Substitutions in a nanobody directed at CobE

The starting design is a nanobody modelled against CobE, a cobalamin biosynthesis protein from Pseudomonas. All structures and binding outcomes here come from computation, and none has been measured.

Target: MPDPVIIAGLGCRRGCTAAELHELLEKTLEQFALPLSALDGLASSTRKRGEAGLLQLAAGLGLPLDFYTAEQLMPYESQLSEGSEFVRELTGAASVAEASALAGAVERTGRSASLLCRKRRSTAATLAIARA

Starting nanobody: QVQLVETGGGLVQAGGSLRLSCAASGNISAIDRTGWFRQAPGKQRELVAAISSGGSTNYADSVKGRFTISRDNTKGSVYLQMNSLKPEDTAVYYCAAAVFIFEDDAELYWGRGTQVTVSS

Predicted complex (target, then binder):
């Protein structure tokens, strides 16, 4: 039986600090009784490639960080949590956190993925966790 | 915080018309988009129409040509004119407003809903 692959997907506003991202991640993992060592990678949207906080988080954790285009995220829109789906329908904005976590888990494994942790928020960041 | 109140629902015969209103209060300047969702018994809530602060509109295919969403820029109220109503339009209609937290996420505020019943 292959070990599950666990991916944290992240969204953030411009200039979000690595400290805020790290705190959101730690709190969420603690709530779900997951160790940090359970994570296999981080994911986000290509629109966040320039966010220093996100890059610093990945480097500090020693985890790969993968970015996905809107086209790559689109297939996962049907798997969003209900609240994230209503946001998408009304605004056109996808939940980057949920969609990128799912995309990352599927890309790593070739298997279908599901959300372990639906979207959580801090002041400037969002986080979701997926498993495949 | 944003509060939304729907009015204008009721009972109408097929082929008739109703006009729904959504009044917003609170931090209304933060609203980016307002729309109408509906939920028929036993069905999932679905988007009916949306309007941006800039006036762009979007409609579900099932209501195109029959329903018109509009806004009063002065009051910030949003309206749904529903013409040529059919029994399948029977549902609770909810107003929803989106306030962006940042570019890739929004908080939604919902009204309590107003019943529209279309008799055959």
């Amino acid at each position: 039986m292959p070990d599950p692959v666990i991916i944290a997907g992240l969204g953030c506003r411009r200039g979000c600090t690595a400290a805020e991202l790290h705190e959101l991640l730690e709190k969420t993992l603690e709530q779900f009784a997951l160790p940090l060592s359970a994570l296999d990678g981080l994911a986000s949207s290509t629109r966040k490639r320039g966010e220093a906080g996100l890059l610093q988080l990945a480097a500090g954790l020693g985890l790969p960080l993968d970015f996905y285009t809107a086209e790559q995220l689109m297939p996962y829109e049907s798997q969003l949590s209900e609240g994230s789906e209503f946001v998408r329908e009304l605004t056109g904005a996808a939940s980057v956190a949920e969609a990128s976590a799912l995309a990352g888990a599927v890309e790593r494994t070739g298997r279908s993925a599901s959300l372990l942790c639906r979207k959580r928020r801090s002041t400037a960041a969002t986080l979701a966790i997926a498993r495949a | 915080q944003v509060q939304l109140v729907e009015t204008g629902g009721g009972l109408v015969q097929a082929g008739g018309s109703l006009r729904l209103s959504c009044a917003a209060s609170g931090n209304i300047s933060a609203i980016d988009r307002t729309g109408w969702f509906r939920q028929a018994p036993g069905k999932q809530r679905e988007l009916v129409a949306a309007i941006s602060s800039g006036g762009s509109t979007n409609y579900a295919d099932s209501v195109k040509g029959r329903f018109t969403i509009s806004r009063d820029n002065t009051k910030g109220s949003v309206y749904l004119q529903m013409n040529s109503l059919k029994p399948e339009d029977t549902a609770v209609y909810y107003c929803a407003a989106a306030v962006f937290i940042f570019e890739d996420d929004a908080e939604l505020y919902w009204g309590r809903g107003t019943q529209v019943t279309v008799s055959s």

Numbering is sequential along each chain, not by an antibody scheme. The nanobody's framework residues F37, R45, L47 and W110, with R33 in CDR1, cover a target helix at F86, E89 and L90. CDR3 supplies the rest, including salt bridges from its acidic residues to target R47, K48, K119 and R121. Substitutions are always in the nanobody, and each variant is compared with the parent sequence, the best design so far.

1. R33 rests on target L90, nanobody A97 grazes it, and F102 lies against target C12, R13 and A124 to T126. What does R33V/A97I/F102W do? Prediction: Computed binding goes down sharply, leaving no reliable placement. Tryptophan may be too large for its site, but the other substitutions could equally be responsible.

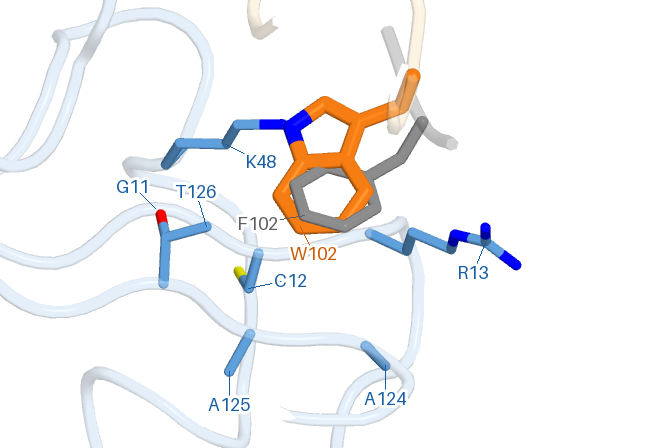
F102W near target C12, R13 and A124 to T126, with the old side chain gray, the new one orange and target residues blue. Each close-up shows one of several predicted models, with close polar atoms joined by dashes; the description keeps to bonds found in a majority of the models.

2. In CDR3, F100 touches target T91, while F102 sits by target C12 and R13. How does F100M/F102G compare? Prediction: Computed binding goes up, and this becomes the parent sequence. M100 keeps the contact and hydrogen-bonds through its backbone to target R13, which G102 only brushes. D105 gains a hydrogen bond to target S95. Shedding two rings may let the loop settle, though neither substitution can be credited alone.

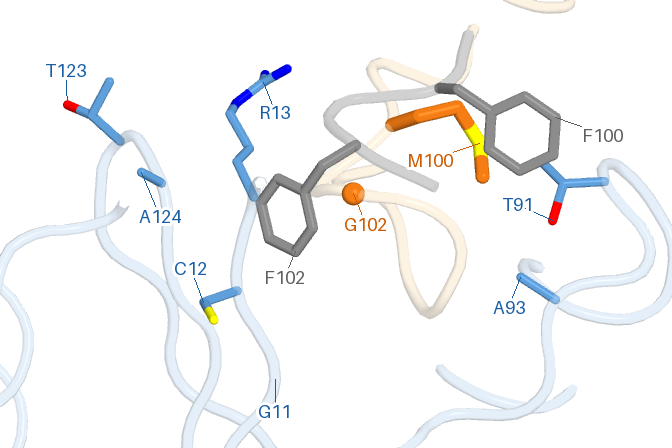
F100M/F102G with target C12, R13 and T91.

3. L108, late in CDR3, lies against target F86 and V87. What follows from L108W? Prediction: This substitution alone is predicted to be severely damaging, and the complex cannot be modelled with confidence. Leucine probably fits a space against the helix that cannot take an indole ring.

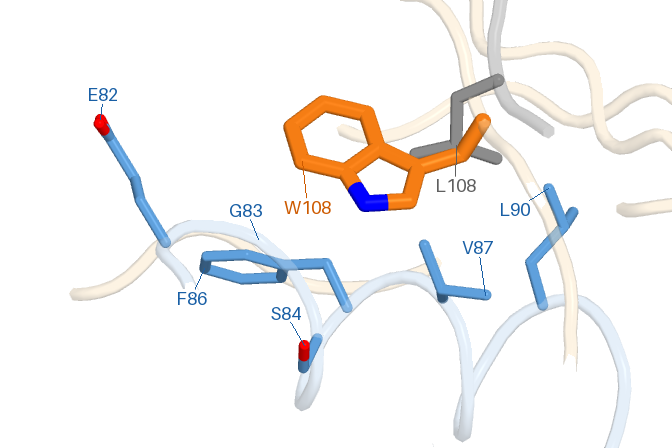
L108W beside target F86, V87 and L90.

4. R33 touches target L90 and T91, I101 lies along target R121 and A124 to T126, and D104 pairs with target K48 while touching target V96. What about R33K/I101L/D104Y? Prediction: Computed binding goes down. K33 keeps only target L90, and L101 shifts to target R13. Y104 hydrogen-bonds to target R47, but the salt bridge is gone, as is the D105 bond to target S95. The tyrosine's gains apparently do not offset these losses.

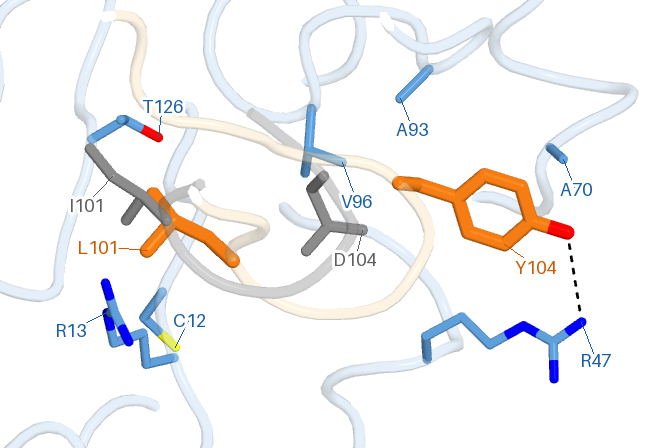
I101L/D104Y with target R13, R47, A70 and V96.

5. Besides the I101 contacts, the parent sequence has D105 bonded to target S95 and K119, and A106 against target V87. How does I101G/D105E/A106V fare? Prediction: It is predicted to be highly damaging, with no dependable pose. Glycine removes a hydrophobic side chain, and glutamate keeps the charge but may overreach its partners.

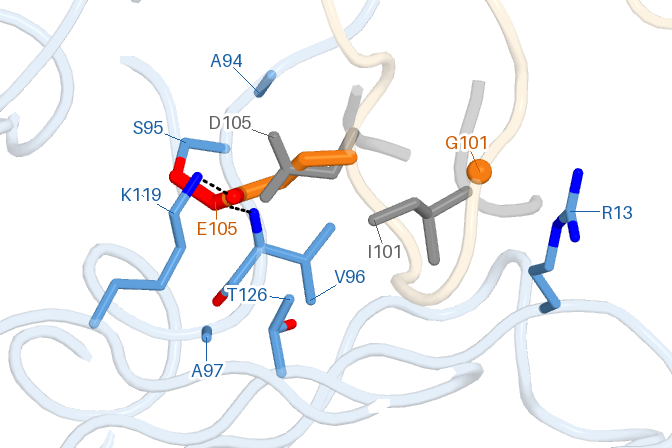
I101G/D105E near target S95, K119 and T126.

6. I101 contacts target R121, D104 target K48, and L108 target F86. What happens with I101Y/D104E/L108Y? Prediction: Computed binding falls steeply and the placement becomes uncertain. Every side chain grows, so crowding is plausible, especially at 108, given the tryptophan result.

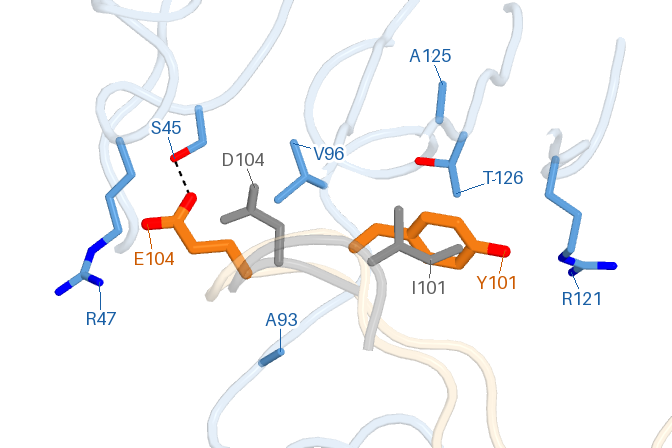
I101Y/D104E near target R47, V96 and R121.

7. E103 and D105 form salt bridges with target R47 and K119, and I101 covers target A124 to T126. What is the effect of I101Q/E103Q/D105S? Prediction: The model finds no convincing complex, and computed binding goes far down. Losing negative charge against a basic surface could explain this, as could the polar replacement for isoleucine.

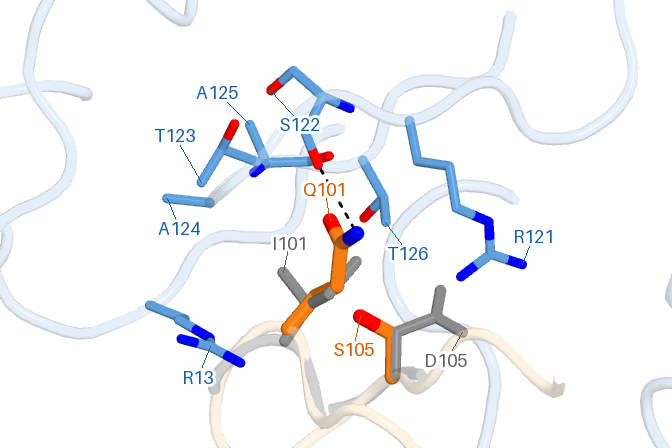
I101Q/D105S with target R13 and R121 to T126.

8. In CDR3, V99 skims target R13 and A106 touches target V87. Where does V99I/A106P lead? Prediction: The pair is predicted to be damaging. I99 makes no lasting contact, while P106 adds target T91 and a backbone hydrogen bond to target K119. However, D105 packs less against that lysine, and R33 leaves target T91. Proline may stiffen the loop unhelpfully, but the contacts give no clear explanation.

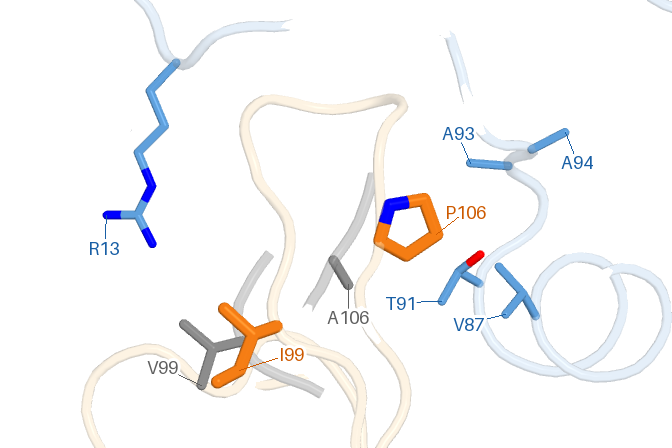
V99I/A106P near target R13, V87 and T91.

9. G102 makes only glancing contact with target C12 and R13, while D105 pairs with target K119. What comes of G102T/D105N? Prediction: Computed binding drops heavily, and no trustworthy pose remains. Asparagine resembles aspartate in shape but cannot form the salt bridge. Threonine's branching could also hinder the loop.

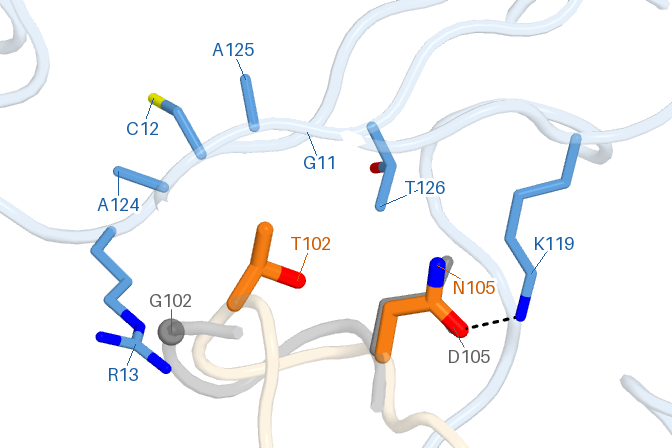
G102T/D105N with target C12, R13 and K119.

10. D104 pairs with target K48, and both A106 and L108 touch target V87. How does D104T/A106K/L108V perform? Prediction: The combination is predicted to be very damaging, leaving the binding mode unresolved. Lysine brings positive charge toward a basic region, and valine may fall short of the helix.

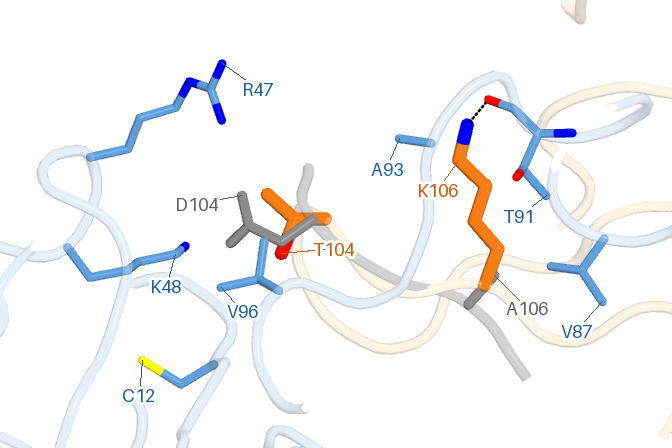
D104T/A106K near target K48, V87 and V96.

11. G102 has no side chain to offer nearby target C12 and R13. What does G102H change? Prediction: It is predicted to be advantageous and joins the parent sequence. H102 nestles against target G11, C12, R13 and A125 and hydrogen-bonds to target T126. The backbone bond to target R13 passes from M100 to I101, and E103 reaches target K48. A compact, polar ring seems to suit this site, filling it while supplying a bond that phenylalanine cannot.

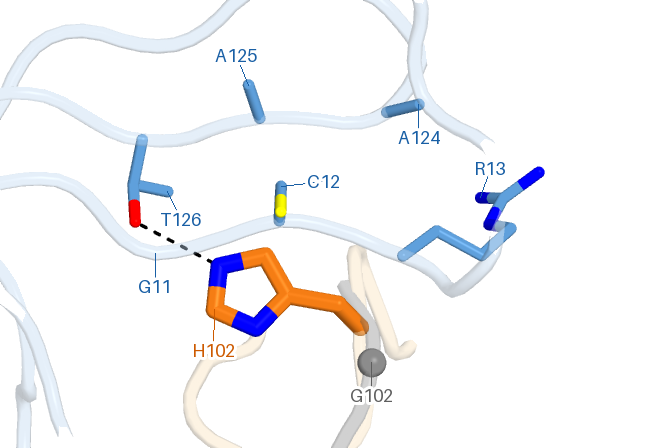
G102H among target G11, C12, R13, A125 and T126.

12. I101 now bonds to target R13, while D105 and E107 pair with target K119 and R121. What results from I101H/D105G/E107R? Prediction: Computed binding goes down a long way, with no credible docking. Both salt bridges lose their acids, and the new arginine would probably repel target R121.

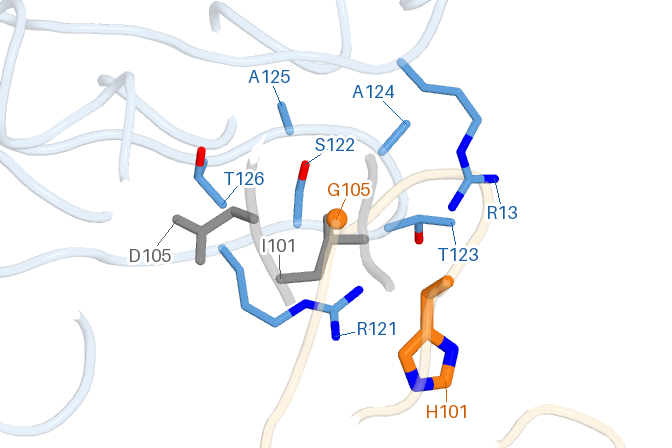
I101H/D105G overlaid on the parent's pose, with target R13 and R121 to T126.

13. I101 lies beside target R121, E103 pairs with target R47 and K48, and D105 with target K119. How does I101R/E103L/D105A compare? Prediction: It is predicted to be strongly damaging, and the model cannot place it reliably. Removing acids while adding arginine likely spoils the loop's charge match with the target.

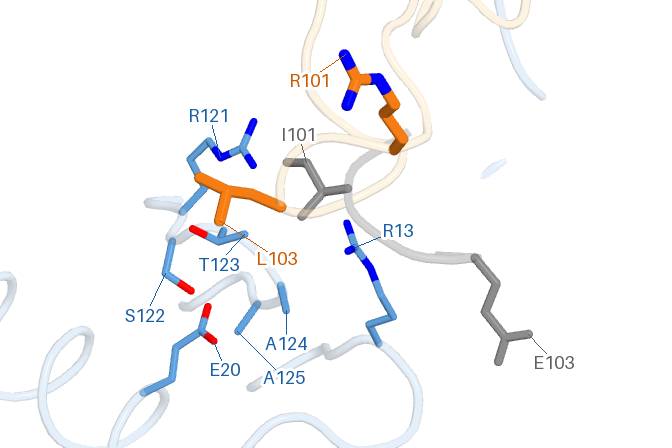
I101R/E103L overlaid on the parent's pose, with target R13, R121 and A124.

14. In CDR1, R33 rests on target L90 and T34 grazes it, while D104 now touches only target V96. What does R33H/T34I/D104G do? Prediction: Computed binding goes up, giving a new parent sequence. H33 contacts target L90 and T91, I34 stays marginal, and G104 forms a backbone-to-backbone hydrogen bond with target V96. H102 also bonds to the backbone of target G11. Glycine may let the loop approach more closely, although its contribution is not isolated.

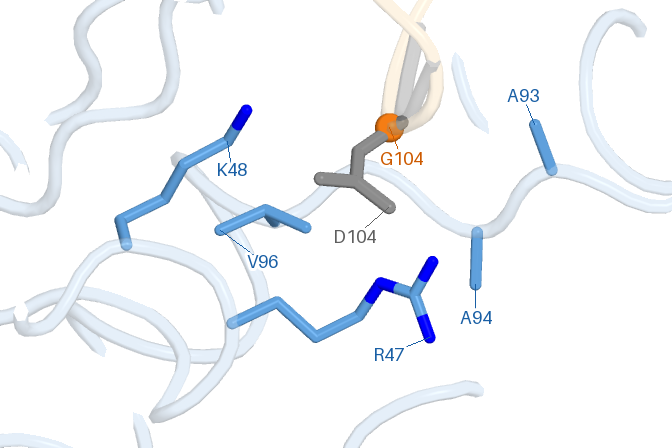
D104G with target R47, K48 and V96.

15. G104 bonds to the backbone of target V96, and E107 pairs with target R121. What follows from G104D/E107N? Prediction: Computed binding goes down. D104 forms salt bridges with target R47 and K48 but loses the backbone bond, and N107 holds target R121 by a hydrogen bond only. The bonds from H102 to target G11 and from A106 to target K119 also disappear. The new ion pairs seem not to repay these losses.

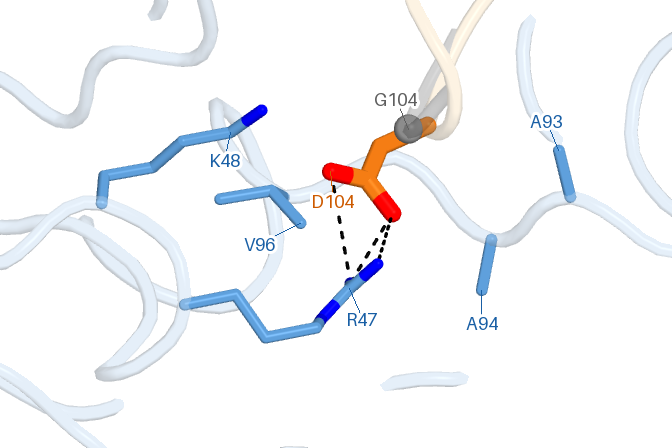
G104D beside target R47, K48 and V96.

The best design is variant 14, which carries R33H/T34I/F100M/F102H/D104G relative to the start. Its predicted binding is far better, and its interface is modelled with confidence.

Final nanobody: QVQLVETGGGLVQAGGSLRLSCAASGNISAIDHIGWFRQAPGKQRELVAAISSGGSTNYADSVKGRFTISRDNTKGSVYLQMNSLKPEDTAVYYCAAAVMIHEGDAELYWGRGTQVTVSS

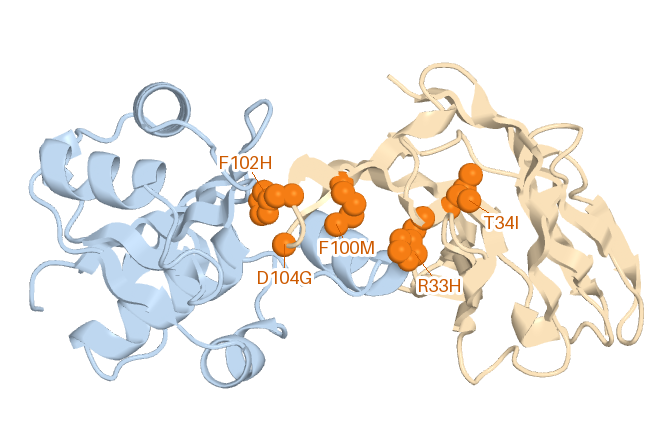
The final complex, with the target pale blue, the nanobody pale orange and side chains that differ from the start as orange spheres.

The predictions favor a binder that covers the target's F86 to T91 helix with its framework, H33, M100 and L108. Along the target's G11 to R13 and A124 to T126 stretches, they favor hydrophobic isoleucine at 101 and hydrogen-bonding histidine at 102. Acids at 103, 105 and 107 complement target R47, K119 and R121, while glycine at 104 allows backbone pairing with target V96. Every variant that replaces I101 or D105 does worse, though always with other substitutions present. The predictions argue against tryptophan at 108 and, less directly, against removing those acids or adding positive charge to CDR3.